# Mutating a nanobody against a Micrococcales ester cyclase

The target was an ester cyclase from Micrococcales.

Target sequence: MAESPSKGVVREFYARYPDLGAAVELFADGFVLHGPGGSVSTADDFQQTESVLIAAVPDARITVEEQIAEGEKVATRWSWRGTFQNSWMGLEPTGADIAFTAVVIDRVVDGRIEERWVEADVFGLMSKLGAIPPMQG

Starting nanobody (VHH), numbered sequentially: EVQLVESGGGLVQAGGSLRLSCVASGIIVSEHVMAWYRQPPGNERDWVATIAMGLKFYADSVKGRFTVSRDNAKNTLYLQMNSLEPEDTATYYCWDVSSKIWGQGTLVTVSS

The two are predicted to dock like this:
């Protein structure tokens, strides 16, 4: 068994990504995601949002850079990469390389992820998808 | 044909609140990336807020004071503006990012 059972649960989540149907099975029934900008999302919201992004970026992959655990909480630092190949929310694909990084804290209870906090370069992502202007604009 | 019609602008005292509406036709608001921009008198249009897939993004100057939202049944985009300042005086525009269609704008004047 891994040095922390909670690390093992979170590592399994990322091993299942981008198979979202399988990955969200690791979420508890009352799962809550706290996103950038103070958004609060359910497991269904997460799956819908991620599936639309993966459809636009079908070669999307996550590389887990490091994990740290203390008690029930696991912090994961990762990088996300892919190519903007298909339409996203009506926006035409550009073929651009998309990369961004995040730190995610998960609270794991009884083998399930109960709560997630995400800090990610979502502005950079949205700018490369064409949803918002560049940061200096 | 895509059309966006803004309303709800007017004169308001500093510290006040206003809610802008943008009624859309020719698109389904929930399926598009929708944004608010504003053009202060004599200046260029500045980005205010974007909503996409329930994700909401704000310019630093309005963060914490403005909230973008939508009503899917009415195909309408909203901008709730609280704690208004004289610097918020501008014509506010609704924008559909993918079609690049602007509304005609609604004027907000914040008096001191």
């Amino acid at each position: 068994m891994a040095e922390s059972p909670s690390k093992g649960v979170v590592r399994e989540f990322y091993a299942r990504y981008p198979d979202l149907g399988a990955a969200v099975e690791l979420f508890a029934d009352g799962f809550v995601l706290h996103g950038p900008g103070g958004s609060v999302s359910t497991a269904d919201d997460f799956q819908q949002t991620e599936s639309v992004l993966i459809a636009a970026v079908p070669d999307a992959r996550i590389t887990v850079e490091e994990q740290i655990a203390e008690g029930e909480k696991v912090a994961t630092r990762w990088s996300w990469r892919g190519t903007f190949q298909n339409s996203w929310m009506g926006l035409e694909p550009t073929g651009a390389d998309i990369a961004f990084t995040a730190v995610v804290i998960d609270r794991v209870v009884d083998g399930r992820i109960e709560e997630r906090w995400v800090e990610a370069d979502v502005f950079g992502l949205m700018s490369k998808l064409g949803a918002i202007p560049p940061m200096q604009g | 044909e895509v059309q966006l019609v803004e309303s709800g602008g007017g004169l308001v005292q500093a510290g006040g609140s206003l809610r802008l509406s943008c009624v859309a036709s020719g698109i389904i608001v929930s399926e598009h990336v929708m944004a608010w921009y504003r053009q202060p008198p004599g200046n260029e249009r500045d980005w205010v807020a974007t909503i996409a897939m329930g994700l909401k993004f704000y310019a630093d100057s309005v963060k914490g004071r403005f909230t973008v939202s939508r009503d899917n049944a009415k195909n309408t985009l909203y901008l709730q503006m609280n704690s208004l300042e004289p610097e918020d005086t501008a014509t506010y525009y609704c924008w559909d990012v993918s079609s690049k269609i602007w509304g005609q704008g609604t004027l907000v004047t914040v008096s001191s």

All structures and binding outcomes described here were computed, and none was measured experimentally.

## Trial 1: I28T and S99A

The binder's I28, in CDR1, and S99, in CDR3, had no stable contact with the target. Applied to the starting design, I28T and S99A were predicted to benefit binding.

Neither new residue made steady contact either, but binder T50 gained packing against target A131, and binder S98 exchanged its contact with target L91 for a hydrogen bond to the M89 backbone. The benefit was probably indirect. This variant became the template, the best design so far and the basis for further mutations.

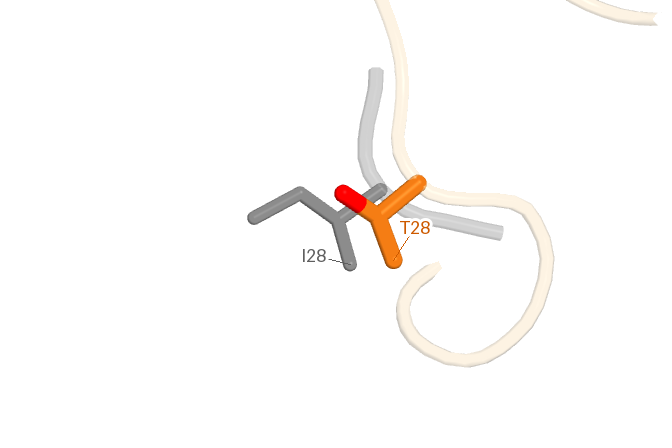
I28T, with no target residue near enough to draw; close-ups show old side chains in gray, new ones in orange and target residues in blue. Throughout, dashed lines are the polar contacts of just the one model drawn; only those that persist from model to model count as bonds in the text.

## Trial 2: V33Y and T50Y

Binder V33, in CDR1, rested against target W88, M89, L91 and A131. Binder T50, in CDR2, contacted target A131 and I132 and hydrogen-bonded to the A131 backbone. With the template as the baseline, V33Y and T50Y sharply lowered predicted affinity.

The variant could not be placed on the target with confidence. Two large rings may have overfilled the space, though their effects could not be separated.

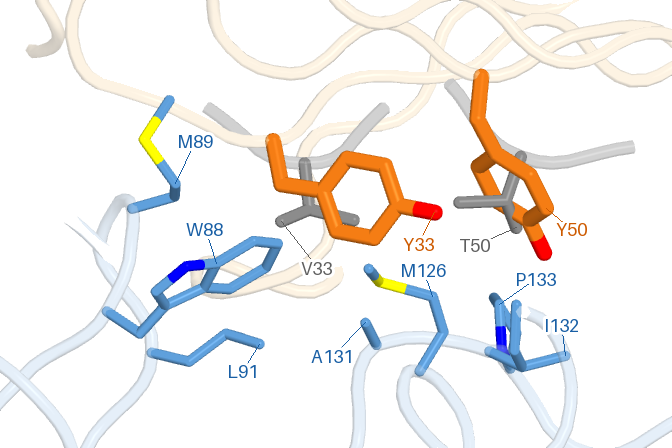
V33Y and T50Y with target W88, M89, L91, M126, A131, I132 and P133.

## Trial 3: S98Q

Binder S98 lay against target G90 and hydrogen-bonded to the M89 backbone. The outcome of S98Q was a large predicted loss of binding.

Glutamine reached target G90 and L91 but lost the hydrogen bond. A long, flexible polar side chain may have been a poor match for this largely nonpolar stretch of loop.

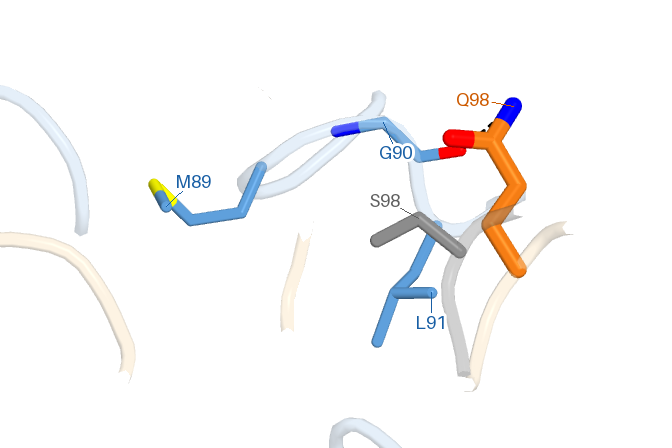
S98Q with target M89, G90 and L91.

## Trial 4: M53S and V97T

Binder M53, in CDR2, contacted target T49, V52 and M89, while V97, in CDR3, only grazed target L91, G130 and A131. The M53S and V97T variant was predicted to bind about as well as the template, which was retained.

Serine kept only the M89 contact, threonine remained peripheral, and binder T50 lost its packing against target A131. The methionine's longer reach was apparently dispensable in this combination.

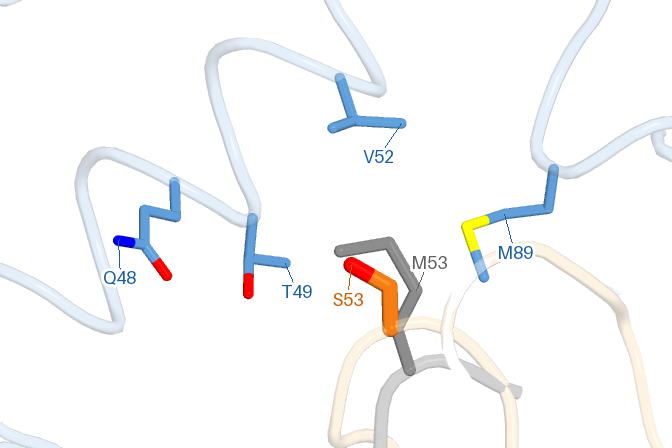
M53S with target Q48, T49, V52 and M89.

## Trial 5: H32A and T50V

Binder H32, in CDR1, brushed target M89, and T50 held its hydrogen bond to the target's A131 backbone. With H32A and T50V, predicted binding deteriorated.

Alanine stayed marginal, and valine contacted only target I132. Valine resembles threonine in shape but lacks the hydroxyl, so the missing hydrogen bond was a plausible cause. However, H32A was not tested alone, and binder V33, F57 and S98 also lost interactions.

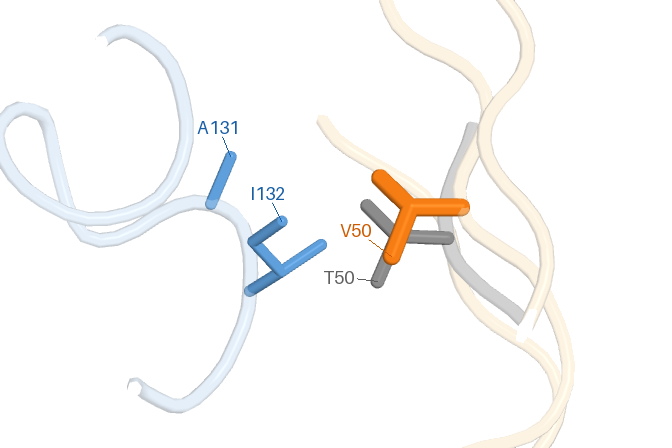
T50V with target A131 and I132.

## Trial 6: S30Q and T50L

Binder S30, in CDR1, made only glancing contact with target M89, whereas T50 sat against target A131 and I132. Applied to the template, S30Q and T50L were predicted to be detrimental to binding.

Glutamine remained at the edge. Leucine preserved both packing contacts but not the hydrogen bond to A131, and binder S98 lost its bond to target M89. Nonpolar bulk seemed a poor substitute for threonine, although S30Q may have contributed.

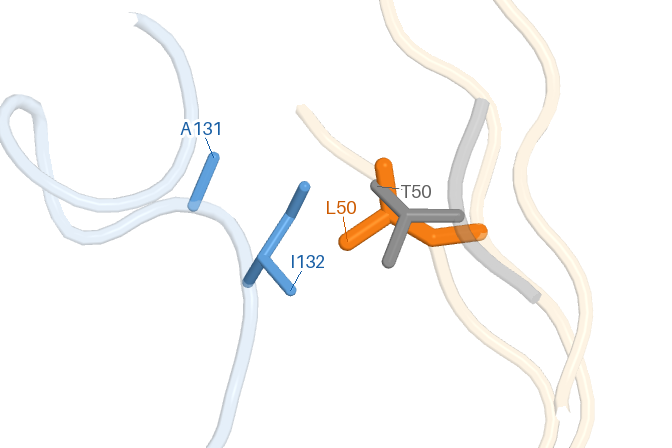
T50L with target A131 and I132.

## Trial 7: F57V

Binder F57, in CDR2, covered a hydrophobic patch formed by target V122, F123, M126 and I132. Relative to the template, F57V raised predicted affinity.

Valine still contacted V122, F123 and M126, and new contacts appeared elsewhere: binder Y37 with target P133, binder T50 with target M126, and binder M53 with target Q48. The smaller side chain probably let the surfaces settle closer together. This variant became the template.

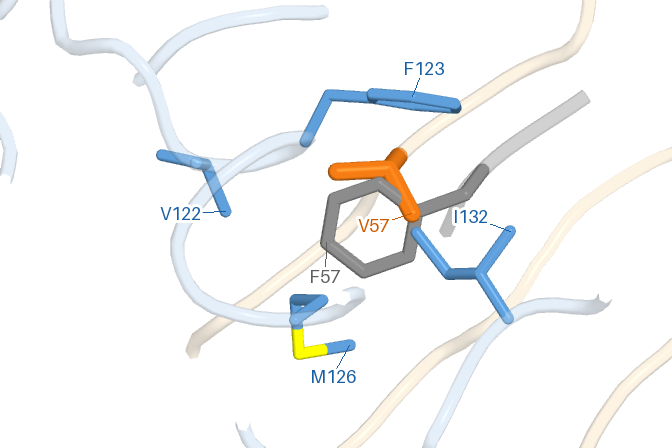
F57V with target V122, F123, M126 and I132.

## Trial 8: K56Y

Binder K56, in CDR2, scarcely reached target V122. K56Y produced no real change in predicted binding.

Tyrosine lay against target S39, while binder S98 lost its hydrogen bond to target M89. These changes may have offset each other, or position 56 may simply have mattered little. The template kept lysine.

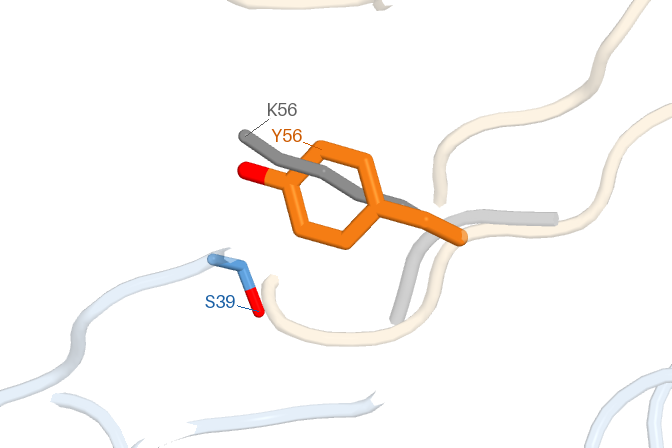
K56Y with target S39.

## Trial 9: V33F

Binder V33 nestled among target W88, M89, L91 and A131. Compared with the template, the V33F variant was predicted to bind far more weakly.

Phenylalanine kept those partners and added target M126, but binder T50 and G54 lost their hydrogen bonds to target A131 and T49, respectively. Binder A52 also parted from target W88. The ring probably wedged CDR2 away, showing how an added contact can come at the expense of fit.

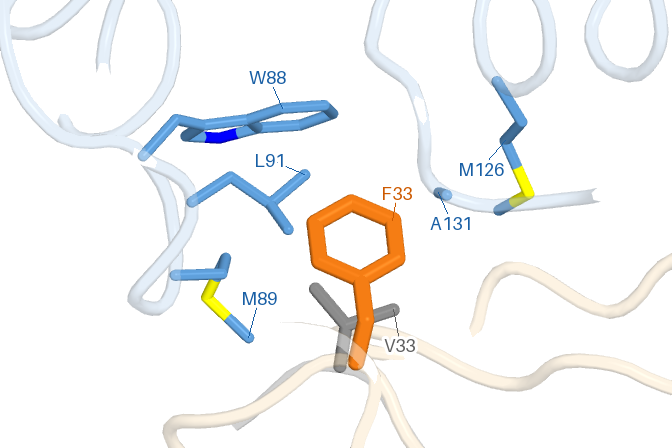
V33F with target W88, M89, L91, M126 and A131.

## Trial 10: G54L and S98N

The backbone of binder G54, in CDR2, hydrogen-bonded to target T49. Binder S98 touched target G90 and bonded to the M89 backbone. With G54L and S98N, predicted binding held steady, and the template was unchanged.

Leucine traded the backbone bond for packing against target S41, D45 and T49, possibly an even exchange. Asparagine lost the G90 contact but, unlike the longer glutamine, preserved the bond to M89.

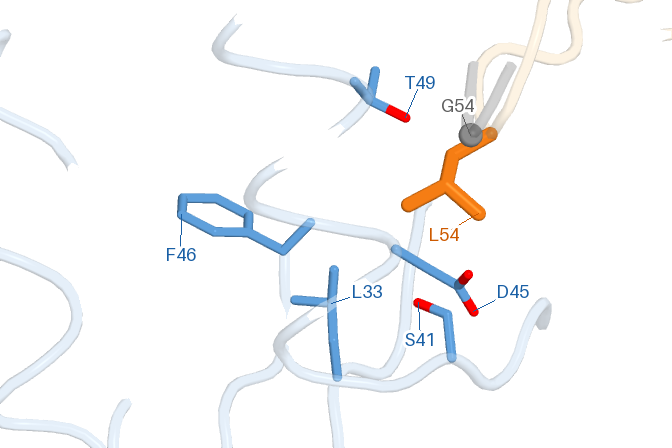
G54L with target L33, S41, D45, F46 and T49.

## Trial 11: A52Y and L55W

In CDR2, binder A52 contacted target W88, M89 and M126, and L55 contacted target T49, V122 and M126. Together, A52Y and L55W were predicted to be highly detrimental to binding.

Tyrosine added a hydrogen bond to target W88, and tryptophan exchanged target M126 for L125. The backbone bond of binder G54 switched from target T49 to S39, suggesting that one or both rings had displaced the loop.

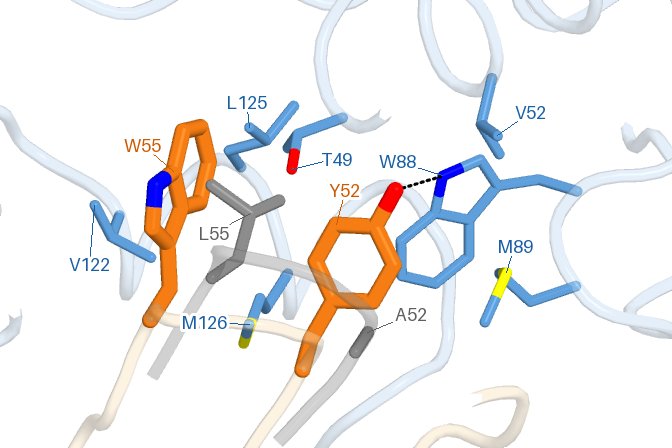
L55W and A52Y with target T49, V52, W88, M89, V122, L125 and M126.

## Trial 12: M53I and S98L

Binder M53 spanned target Q48, T49, V52 and M89, while S98 touched target G90 and bonded to the M89 backbone. Against the template, M53I and S98L lowered predicted affinity.

Isoleucine kept all of methionine's partners. Leucine contacted target G90 and L91 without the hydrogen bond, and binder V33, Y37 and V57 each lost a contact. Either the added bulk at 98 or the branching at 53 could have disturbed the fit.

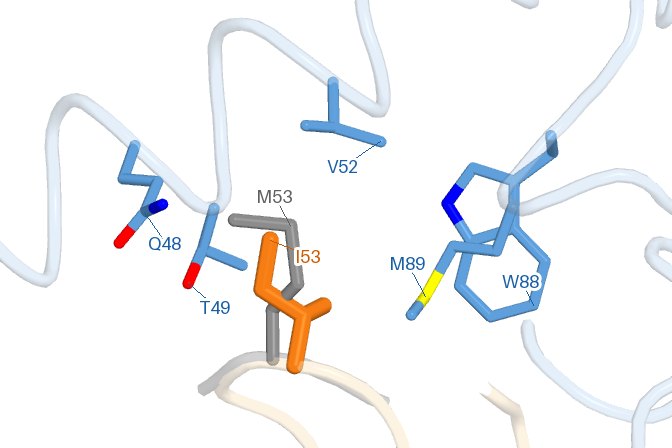
M53I with target Q48, T49, V52, W88 and M89.

## Trial 13: S30L and S98P

Binder S30 skimmed target M89, whose backbone was hydrogen-bonded to binder S98. The outcome of S30L and S98P was a predicted gain in binding.

Leucine lightly touched target Q48 and M89. Proline lay against target G90 and L91 and gave up serine's bond, but binder V33 formed a new backbone-to-backbone hydrogen bond with M89. Compact, rigid proline may have steadied CDR3 where glutamine and leucine did not, though neither mutation was tested alone. Both entered the template.

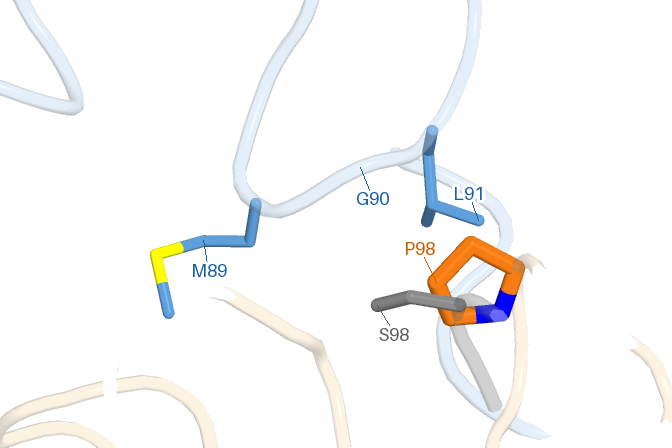
S98P with target M89, G90 and L91.

## Trial 14: A52V

Binder A52 sat against target W88 and M89. The A52V variant was predicted to bind much more weakly than the template.

Valine additionally reached target M126, but binder G54 lost its bond to target T49, and binder L55 lost contact with target T49 and V122. Even this small enlargement appeared to push CDR2 off the surface, consistent with the earlier tyrosine variant.

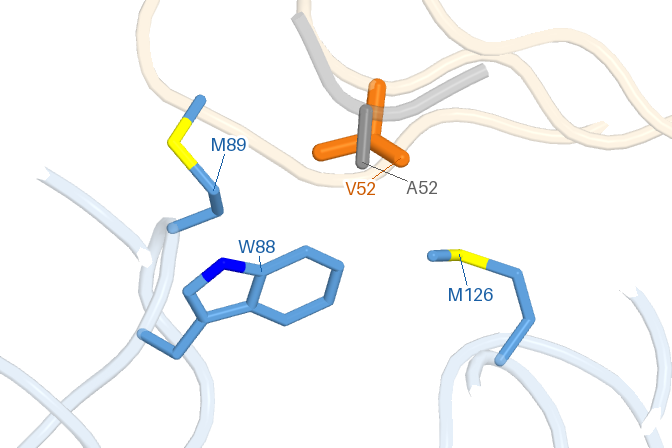
Binder A52V with target W88, M89 and M126.

## Trial 15: L30S and V57F

Binder L30 brushed target Q48 and M89, while V57 contacted target V122, F123, M126 and I132. When L30S and V57F restored the starting residues, predicted binding deteriorated markedly.

Serine stayed peripheral, and phenylalanine kept only V122 and M126. Binder T50 and A52 lost contacts, and G54 lost its bond to target T49. Given trial 7, the ring was the likelier cause, although L30S may have contributed.

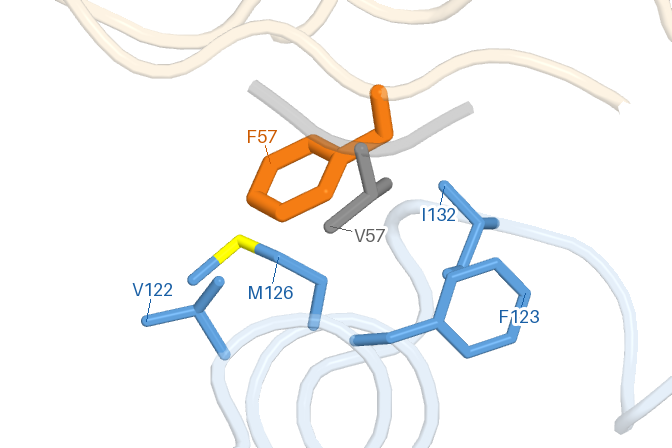
V57F with target V122, F123, M126 and I132.

## Trial 16: L30F and K56R

Binder L30 lay at the fringe near target Q48 and M89, as did K56 near target V122. L30F and K56R were predicted to be neutral for binding and were not carried forward.

Phenylalanine met target Q48, arginine grazed target S39 and V122, and binder L55 regained contact with target M126. These edge positions probably had room for larger side chains but little to gain from them.

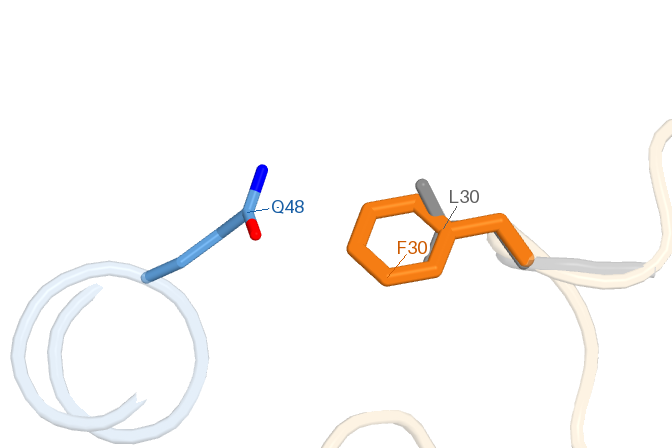
L30F with target Q48.

## Trial 17: T50R and G54R

Binder T50 contacted target M126 and A131, and the backbone of binder G54 bonded to target T49. With the template as the baseline, T50R and G54R greatly lowered predicted affinity.

Binder R50 hydrogen-bonded to the target's A131 backbone and contacted A131, I132 and P133. Binder R54 lost the backbone bond but touched target T49 and formed a salt bridge with target E50. Binder W47, in the framework, shifted from target I132 to Q136. Fitting long, charged side chains into a largely hydrophobic interface may have cost more than the new interactions repaid.

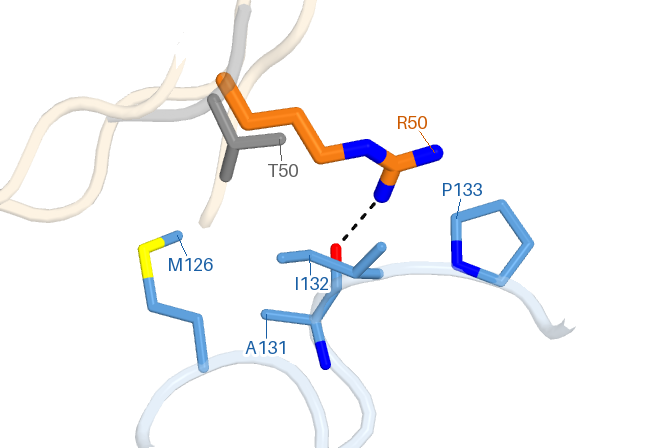
T50R with target M126, A131, I132 and P133.

## What the target wants from a binder

The best design came from trial 13 and carried I28T, S30L, F57V, S98P and S99A. It was predicted to bind far better than the starting nanobody, with a confidently modelled interface.

Final sequence: EVQLVESGGGLVQAGGSLRLSCVASGITVLEHVMAWYRQPPGNERDWVATIAMGLKVYADSVKGRFTVSRDNAKNTLYLQMNSLEPEDTATYYCWDVPAKIWGQGTLVTVSS

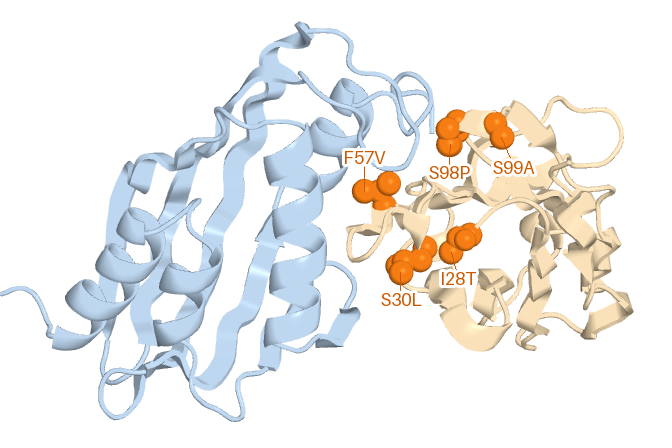
The final complex, with the target in pale blue, the binder in pale orange and side chains that differ from the start as orange spheres.

The predictions favored compact, mostly nonpolar side chains at the center of the interface. Against the target's W88–L91 loop, they favored valine at binder position 33, alanine at 52 and proline at 98, with a backbone hydrogen bond from V33 to target M89. Against the hydrophobic patch of target V122, F123, M126, A131, I132 and P133, they favored valine at 57 and threonine at 50, alongside the unmutated framework W47. Binder M53, G54 and L55 met the target helix around T49, although the paired mutations suggested some latitude at 53 and 54. Edge positions 30 and 56 tolerated varied side chains.

The predictions disfavored enlarging binder positions 33, 52 or 57 and placing glutamine at 98. Every replacement of T50 also fared worse, though always with a second mutation. Extra contacts and hydrogen bonds did not make up for a disturbed fit of the neighboring residues.